# A nanobody against a UspA domain

A tyrosine on a β-strand lies amid the binding site on this UspA domain-containing protein from Secundilactobacillus. Beside it runs a strand bearing isoleucine, tryptophan and serine, and nearby a helix presents lysine, arginine and phenylalanine. All structures and changes in binding described here come from computation, not experiment.

Target sequence: MPEQGNYVVVAMENTKNANRIFKYAIELAEERHKAVYGIYVIDTVQNLPYDEDQWETWIETQEALGTFNMQRHSEMAAEADIRFIWSVMYGDPVRKIARFANLDNVCHLVMGAYGERHLAMDLLGHKVPEILSHVRENVTLVH

Starting nanobody sequence: EVQLVESGGGVVQPGGSLRLSCVASRIIVSLGTVAWYRQTPGNQRDWLATINTYGQTLYADSVKGRFTVSRDNAKNTVYLQMNSLRPEDTALYYCRDYEDDYWGQGTLVTVSS

A model of the two together, with the target as the first chain:
């Protein structure tokens, strides 16, 4: 399969699955000699607390958790000699992930899949079909 | 309504250096992850480098070691330092904000003796 992009995008989650998803992205990037770009979307459309007074604290907590995971993933990437950078984005994960995956320097999208049944622990799980409907690049779903 | 504005282009001799700047046209727009591209007549835009809000970078092989992307978040500005310029670096240079897909109109770099 011809590859025109310069990096693999991984849609990162702040869940127990994050390390498994990231390891797959690293392995794919190693096989294809590409860098990895992690995107972590804080869902400010559907996941903000009901109480507006808690929004700033909630966002800061999500940022701290995401940054902690990204630092650990940077160590994993360095051990594999794979270049890794990431972004924290805010808004609708469907729009942000699909648009980013469709950038002209992206060759592949890696993200988590929901399991054989509906699982609440996967932040992107229920959004996966909608994301896939907007992505034109190759996609790998990690169970 | 919102555009990115590149500046710093010009004419330089081979082996020379230039620093390009990228800002948003509106002061209230914070730059997210920014990438630099260049385009020669009749060709598609080529990706050169990307920098995220934390200062992490990726480079295309064609410019690695010669170009450095950097940012100053206090000034809401992204820079491209281009060293050891060659005639084949002559192009229109664009910055692009990946978060909301804003582009600039470009700044021309000409490398000739």
């Amino acid at each position: 399969m011809p590859e025109q992009g310069n990096y693999v995008v991984v849609a990162m989650e702040n869940t127990k699955n994050a390390n498994r998803i990231f390891k797959y992205a690293i392995e794919l990037a190693e096989e294809r000699h590409k860098a990895v770009y992690g995107i972590y979307v804080i869902d400010t459309v559907q996941n903000l607390p009901y109480d507006e007074d808690q929004w700033e604290t909630w966002i800061e907590t999500q940022e701290a958790l995401g940054t902690f995971n990204m630092q650990r993933h940077s160590e994993m990437a360095a051990e594999a000699d794979i270049r890794f950078i990431w972004s924290v984005m805010y808004g609708d994960p469907v729009r942000k992930i699909a648009r980013f995956a469709n950038l002209d320097n992206v060759c592949h999208l890696v993200m988590g899949a929901y399991g054989e049944r509906h699982l609440a622990m996967d932040l992107l799980g229920h959004k996966v079909p909608e994301i896939l409907s907007h992505v034109r690049e190759n996609v790998t779903l990690v169970h | 309504e919102v555009q990115l504005v590149e500046s710093g282009g010009g004419v330089v001799q081979p082996g020379g250096s230039l620093r390009l700047s990228c800002v948003a046209s509106r002061i209230i727009v914070s730059l997210g992850t920014v990438a630099w591209y260049r385009q020669t007549p009749g060709n598609q835009r080529d990706w050169l480098a990307t920098i995220n809000t934390y200062g992490q970078t990726l480079y295309a092989d064609s410019v690695k070691g010669r170009f450095t992307v950097s940012r100053d978040n206090a000034k809401n500005t992204v820079y491209l330092q281009m060293n050891s310029l060659r005639p084949e670096d002559t192009a229109l240079y664009y910055c692009r904000d990946y978060e909301d897909d804003y582009w600039g109109q470009g700044t021309l770099v000409t490398v000739s003796s």

Residues are numbered sequentially along each chain, not by an antibody scheme. Initially, the nanobody's CDR1 meets target Tyr37 and Ser87, CDR2 lies along the strand around Trp86, and CDR3 reaches the helix bearing Lys96, Arg99 and Phe100. Each trial mutates the template, the best nanobody so far, and is compared with it.

## CDR2 and the neighboring strands

Trial 1 puts lysine in place of Thr50, tyrosine in place of Leu58 and tryptophan in place of Tyr98, and computed binding goes down. In the template, Thr50 grazes target Tyr37, Leu58 rests against target Tyr7, Ala35, Arg83 and Ile85, and Tyr98 lies on target Phe100 and Leu103. The variant cannot be placed reliably. All three replacements are larger, so crowding is plausible, but none can be singled out.

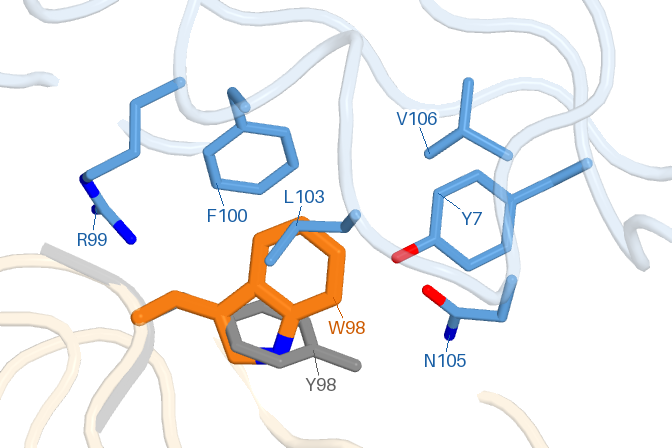
Tryptophan in place of Tyr98, laid onto the earlier pose near target Phe100 and Leu103, with the old side chain gray, the new one orange and target residues blue. Here and below, any dashes link polar atoms that lie close in one sampled model; the discussion ignores those that don't recur across predictions.

With tryptophan in place of Thr57 in trial 2, computed binding goes up. The threonine only brushes target Ile85, whereas the tryptophan lies against target Arg83 and hydrogen-bonds to it through the backbone. A broad ring suits arginine's long, flat-ended side chain, which may explain the gain. An unfavorable approach of binder Lys64 to Arg83 also disappears. This variant becomes the template.

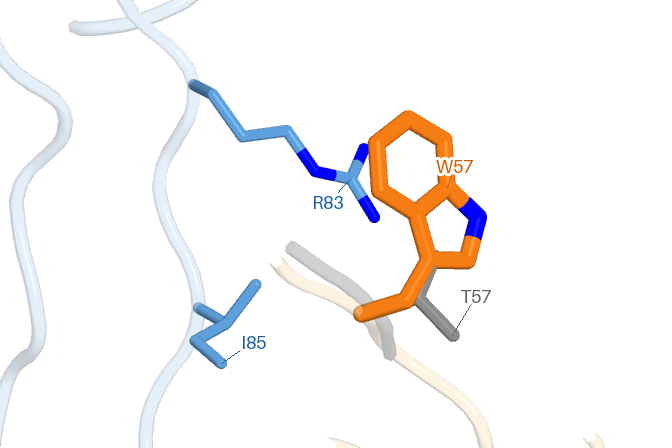
Tryptophan in place of Thr57, with target Arg83 and Ile85.

Trial 3, serine in place of Asn52, lowers computed binding. The asparagine hydrogen-bonds to the backbone of target Trp86, while the serine makes only glancing contact. Its shorter side chain probably cannot span the gap, and Asn52 stays.

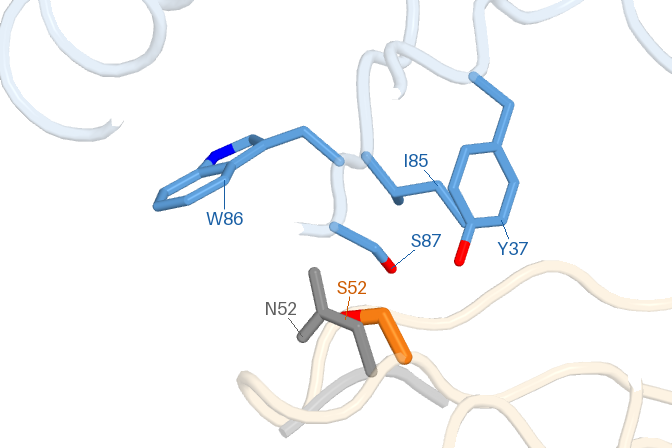
Serine in place of Asn52, with target Tyr37, Trp86 and Ser87.

## CDR3, CDR1 and the face between helix and strand

Arginine in place of Tyr98, in trial 4, sends computed binding sharply down. The tyrosine covers target Phe100 and Leu103 and makes a backbone hydrogen bond to target Arg99. With arginine, no dependable pose emerges. A positive charge is probably ill suited to a greasy patch bordered by another arginine.

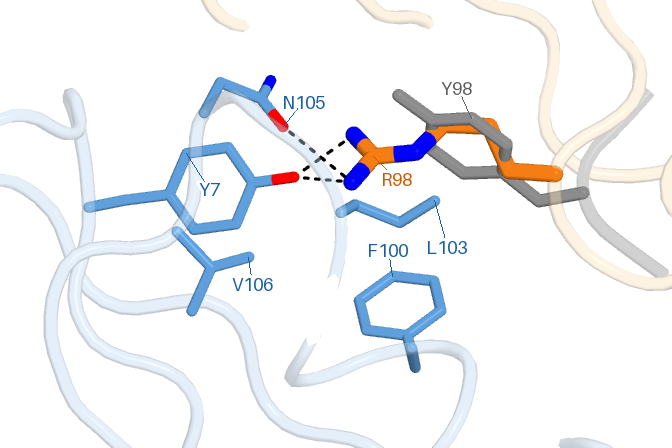
Arginine in place of Tyr98, with target Phe100, Leu103 and Asn105.

Trial 5 combines aspartate in place of Thr33, arginine in place of Tyr54 and asparagine in place of Tyr98, and computed binding rises. Asp33 in CDR1 keeps the hydrogen bonds to target Tyr37 and Ser87, which a carboxylate is well suited to accept. Arg54 in CDR2 lies on target Trp86, as the tyrosine did. Asn98 retains the helix contacts and adds a hydrogen bond to target Tyr37. The credit cannot be divided, and all three mutations enter the template.

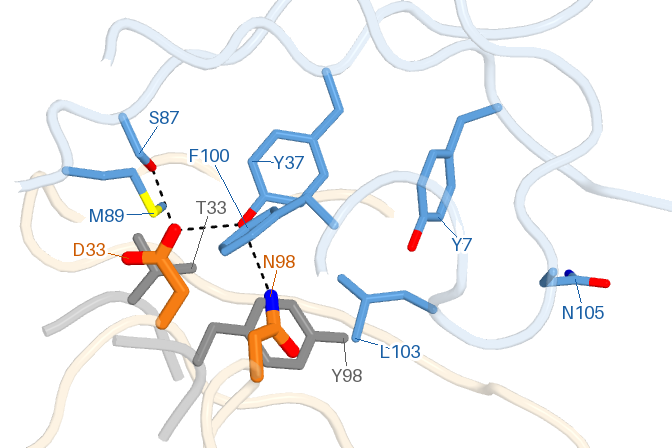
Asparagine in place of Tyr98 and aspartate in place of Thr33, with target Tyr37, Ser87, Phe100 and Leu103.

In trial 6, threonine in place of Asp33, phenylalanine in place of Arg54 and asparagine in place of Asp101 bring a large fall in computed binding. Positions 33 and 54 keep their partners, but Asn101 gives up the aspartate's salt bridge to target Arg99. Binder Asn98 also loses its bond to target Tyr37. Either loss could contribute, though the cause is not isolated.

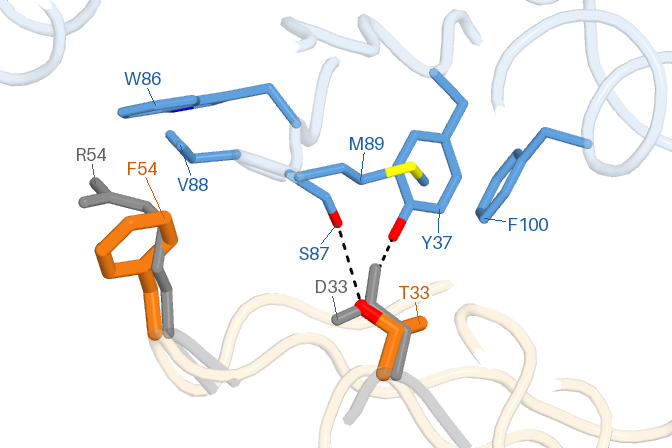
Threonine in place of Asp33 and phenylalanine in place of Arg54, with target Tyr37, Trp86 and Ser87.

Trial 7 places leucine in place of Asn98, and computed binding goes up. Leucine cannot hydrogen-bond to target Tyr37, but it keeps the backbone bond to target Arg99 and the contact with Phe100 and Leu103. Nonpolar contact there seems worth more than the lost bond. Nearby, binder Asp100 regains a salt bridge to target Lys96, while binder Asp101 loses its own to Arg99. Leu98 is carried forward.

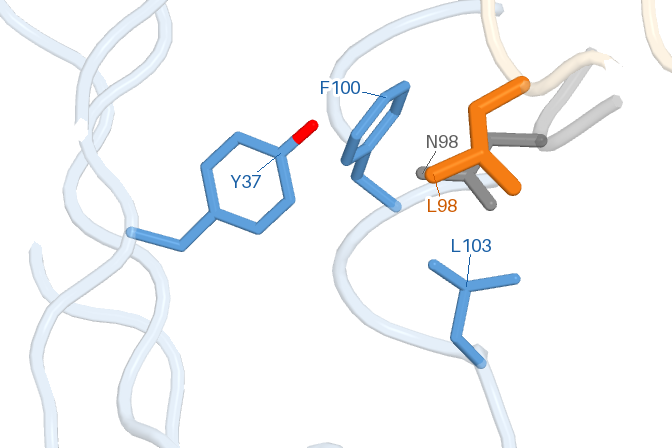
Leucine in place of Asn98, with target Tyr37, Phe100 and Leu103.

With aspartate in place of Glu99 in trial 8, computed binding holds about level. The glutamate touches target Met89, hydrogen-bonds to the backbone of Tyr90 and forms a salt bridge with Lys96. The shorter aspartate keeps only the backbone bonds to target Lys96 and Arg99, suggesting that the extra reach adds little. The template retains Glu99.

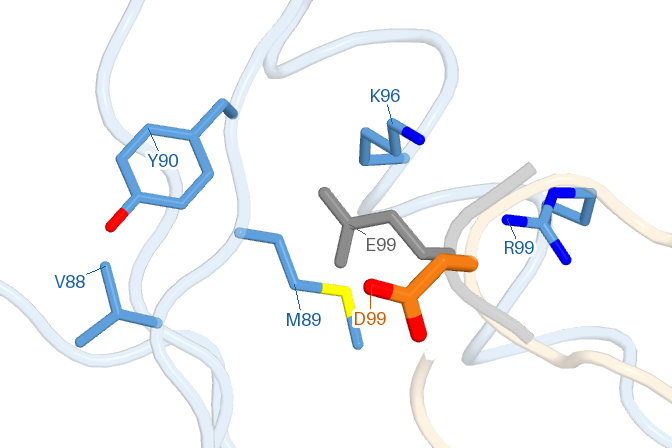
Aspartate in place of Glu99, with target Met89, Tyr90, Lys96 and Arg99.

Computed binding drops steeply in trial 9, with histidine in place of Asp33. The ring still bonds to target Ser87 and now presses against Met89 and Phe100, but the hydrogen bond to target Tyr37 is gone. So is the backbone bond from binder Leu98 to target Arg99. The bulkier residue may be displacing its neighbors.

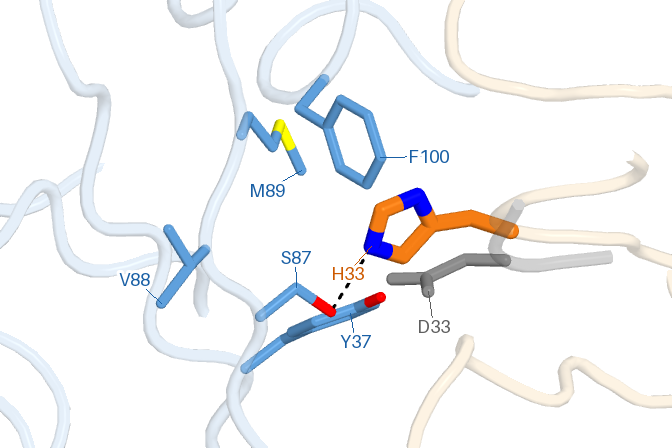
Histidine in place of Asp33, with target Tyr37, Ser87, Met89 and Phe100.

Trial 10 introduces tyrosine in place of Arg54, glutamine in place of Trp57 and valine in place of Glu99, and computed binding goes far down. Tyr54 still meets target Trp86. Gln57 keeps the backbone bond to target Arg83 but no longer lies against it, and Val99 loses the glutamate's polar side-chain contacts. Losing the tryptophan is a plausible cause, given trial 2, but the mutations are not separated.

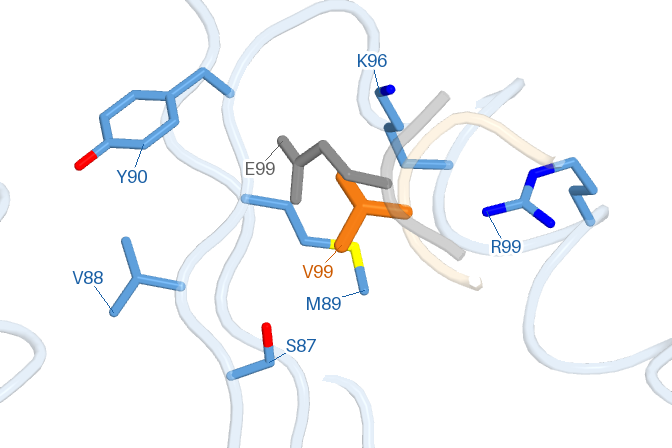
Valine in place of Glu99, with target Met89, Tyr90, Lys96 and Arg99.

Threonine in place of Leu98, in trial 11, also lowers computed binding greatly. It touches target Leu103 but no longer Phe100, and binder positions 98 and 99 lose their backbone bonds to the helix. Threonine branches close to the backbone and may lack the reach to seat the loop, a reach that asparagine and leucine both have.

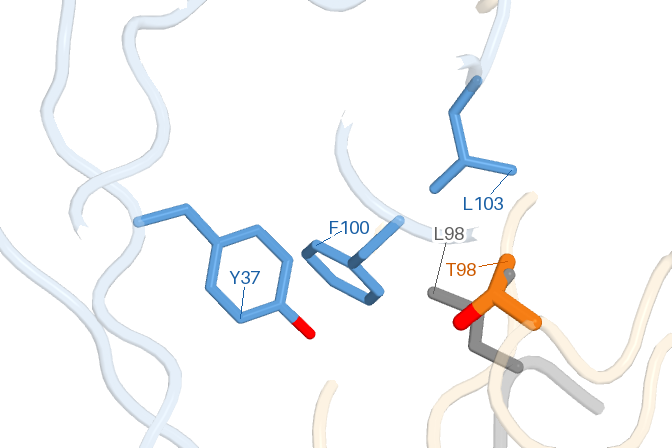
Threonine in place of Leu98, with target Tyr37, Phe100 and Leu103.

## The strand face and its borders

Trial 12 has arginine in place of Asn52, tyrosine in place of Arg54 and valine in place of Leu98, and computed binding falls a long way. The pose is too uncertain to show what replaces the template's contacts with target Trp86, Phe100 and Leu103. Arginine may be too long for position 52, and valine shares threonine's short, branched shape, but both explanations are conjecture.

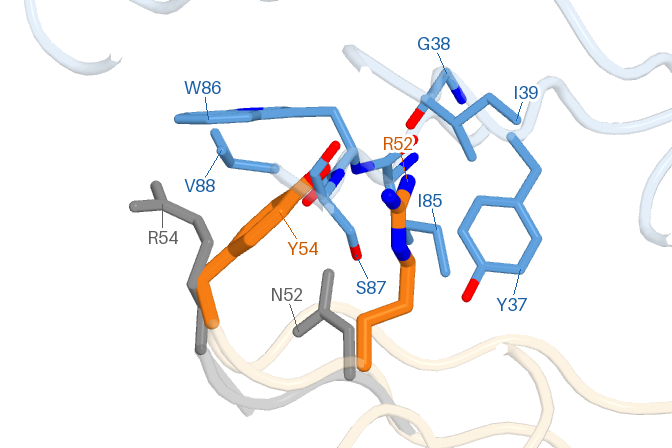
Tyrosine in place of Arg54 and arginine in place of Asn52, laid onto the earlier pose near target Tyr37, Trp86 and Ser87.

When trial 13 puts valine in place of Leu58, computed binding declines. Leucine spans target Tyr7, Tyr37 and Ile85, whereas valine touches Ala35 and Ile85 and misses both rings. The smaller side chain appears to underfill this hydrophobic surface.

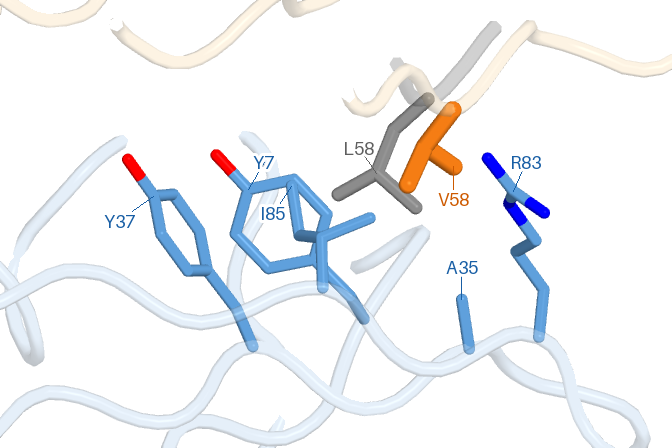
Valine in place of Leu58, with target Tyr7, Ala35, Tyr37 and Ile85.

Trial 14 brings threonine in place of Asp33, tyrosine in place of Trp57 and glutamate in place of Asp101, with a large decrease in computed binding. Tyr57 preserves the contacts with target Arg83, and Glu101 gains a salt bridge to target Arg99. However, Thr33 loses the bond to target Ser87, and binder Thr50 and Leu58 come away from target Tyr37. As in trial 6, a set containing Thr33 fares badly, which hints at a preference for aspartate without proving it.

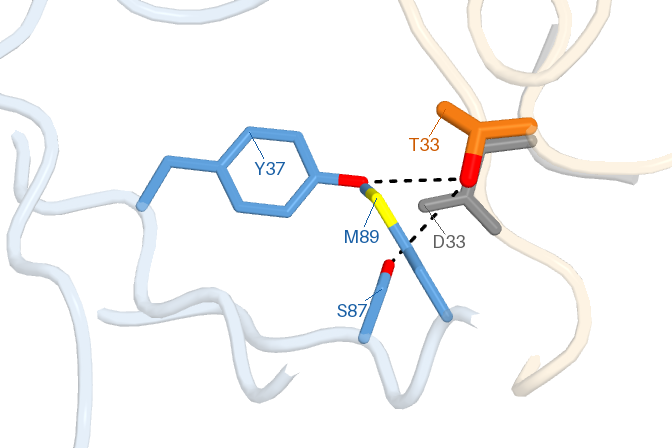
Threonine in place of Asp33, with target Tyr37, Ser87 and Met89.

For trial 15, with leucine in place of Thr50, phenylalanine in place of Leu98 and arginine in place of Asp101, computed binding goes down. Leu50 still touches target Tyr37. Phe98 reaches that ring as well as Phe100 and Leu103, but lacks the backbone bond to target Arg99. Arg101 scarcely meets Arg99, where the aspartate rested. Charge repulsion or a shifted loop could be responsible.

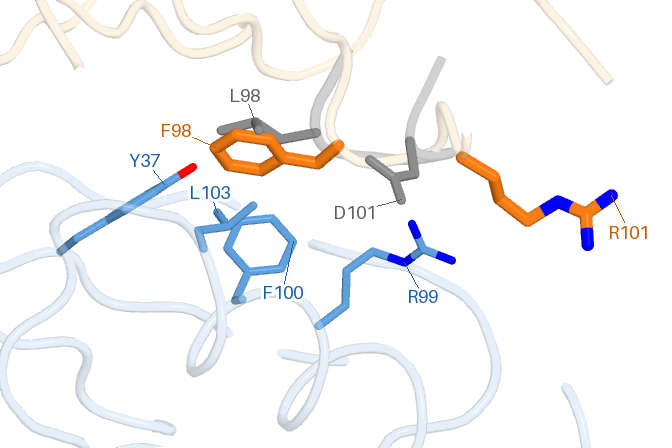
Phenylalanine in place of Leu98 and arginine in place of Asp101, with target Tyr37, Arg99, Phe100 and Leu103.

Tyrosine in place of Leu58, alone in trial 16, takes computed binding far down. The new residue adds hydrogen bonds to the backbone of target Val36, Arg83 and Ile85, yet loses contact with target Tyr37, and binder Leu98 loses its backbone bond to target Arg99. The added contacts do not explain the fall; perhaps accommodating the ring shifts the nanobody.

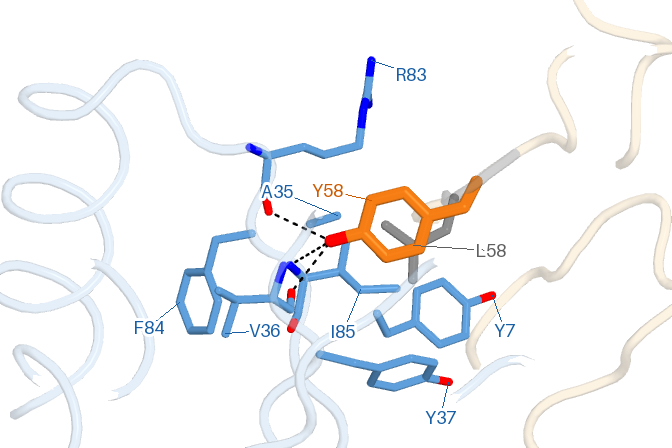
Tyrosine in place of Leu58, with target Tyr7, Val36, Tyr37, Arg83 and Ile85.

## The assembled interface

The best design is the template from trial 7, which differs from the start by Asp33, Arg54, Trp57 and Leu98. Its computed binding is far above the starting nanobody's, and its interface is predicted with confidence.

Final nanobody sequence: EVQLVESGGGVVQPGGSLRLSCVASRIIVSLGDVAWYRQTPGNQRDWLATINTRGQWLYADSVKGRFTVSRDNAKNTVYLQMNSLRPEDTALYYCRDLEDDYWGQGTLVTVSS

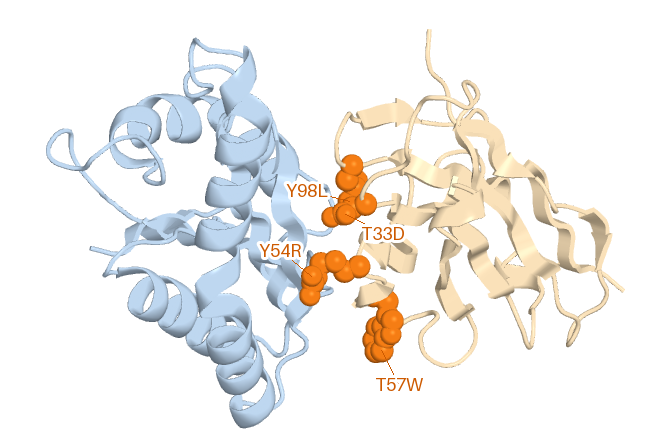
The final complex, with the target pale blue, the nanobody pale orange and side chains that differ from the start as orange spheres.

The predictions favor two well-fitted leucines: binder position 98 against target Phe100 and Leu103, and position 58 across target Tyr7, Tyr37 and Ile85. They also favor tryptophan at 57 against target Arg83, asparagine at 52 to reach the Trp86 backbone, and a small hydrogen-bond acceptor at 33, probably aspartate, for target Tyr37 and Ser87. Arginine at 54 and the acidic run at 99 to 101, facing target Lys96 and Arg99, are less firmly established, and position 99 accepts either acid.

The predictions argue against arginine or threonine at 98, histidine at 33, serine at 52, and valine or tyrosine at 58. Added contacts are a poor bargain here when they come at the cost of those with target Tyr37 or of CDR3's backbone bonds to the helix.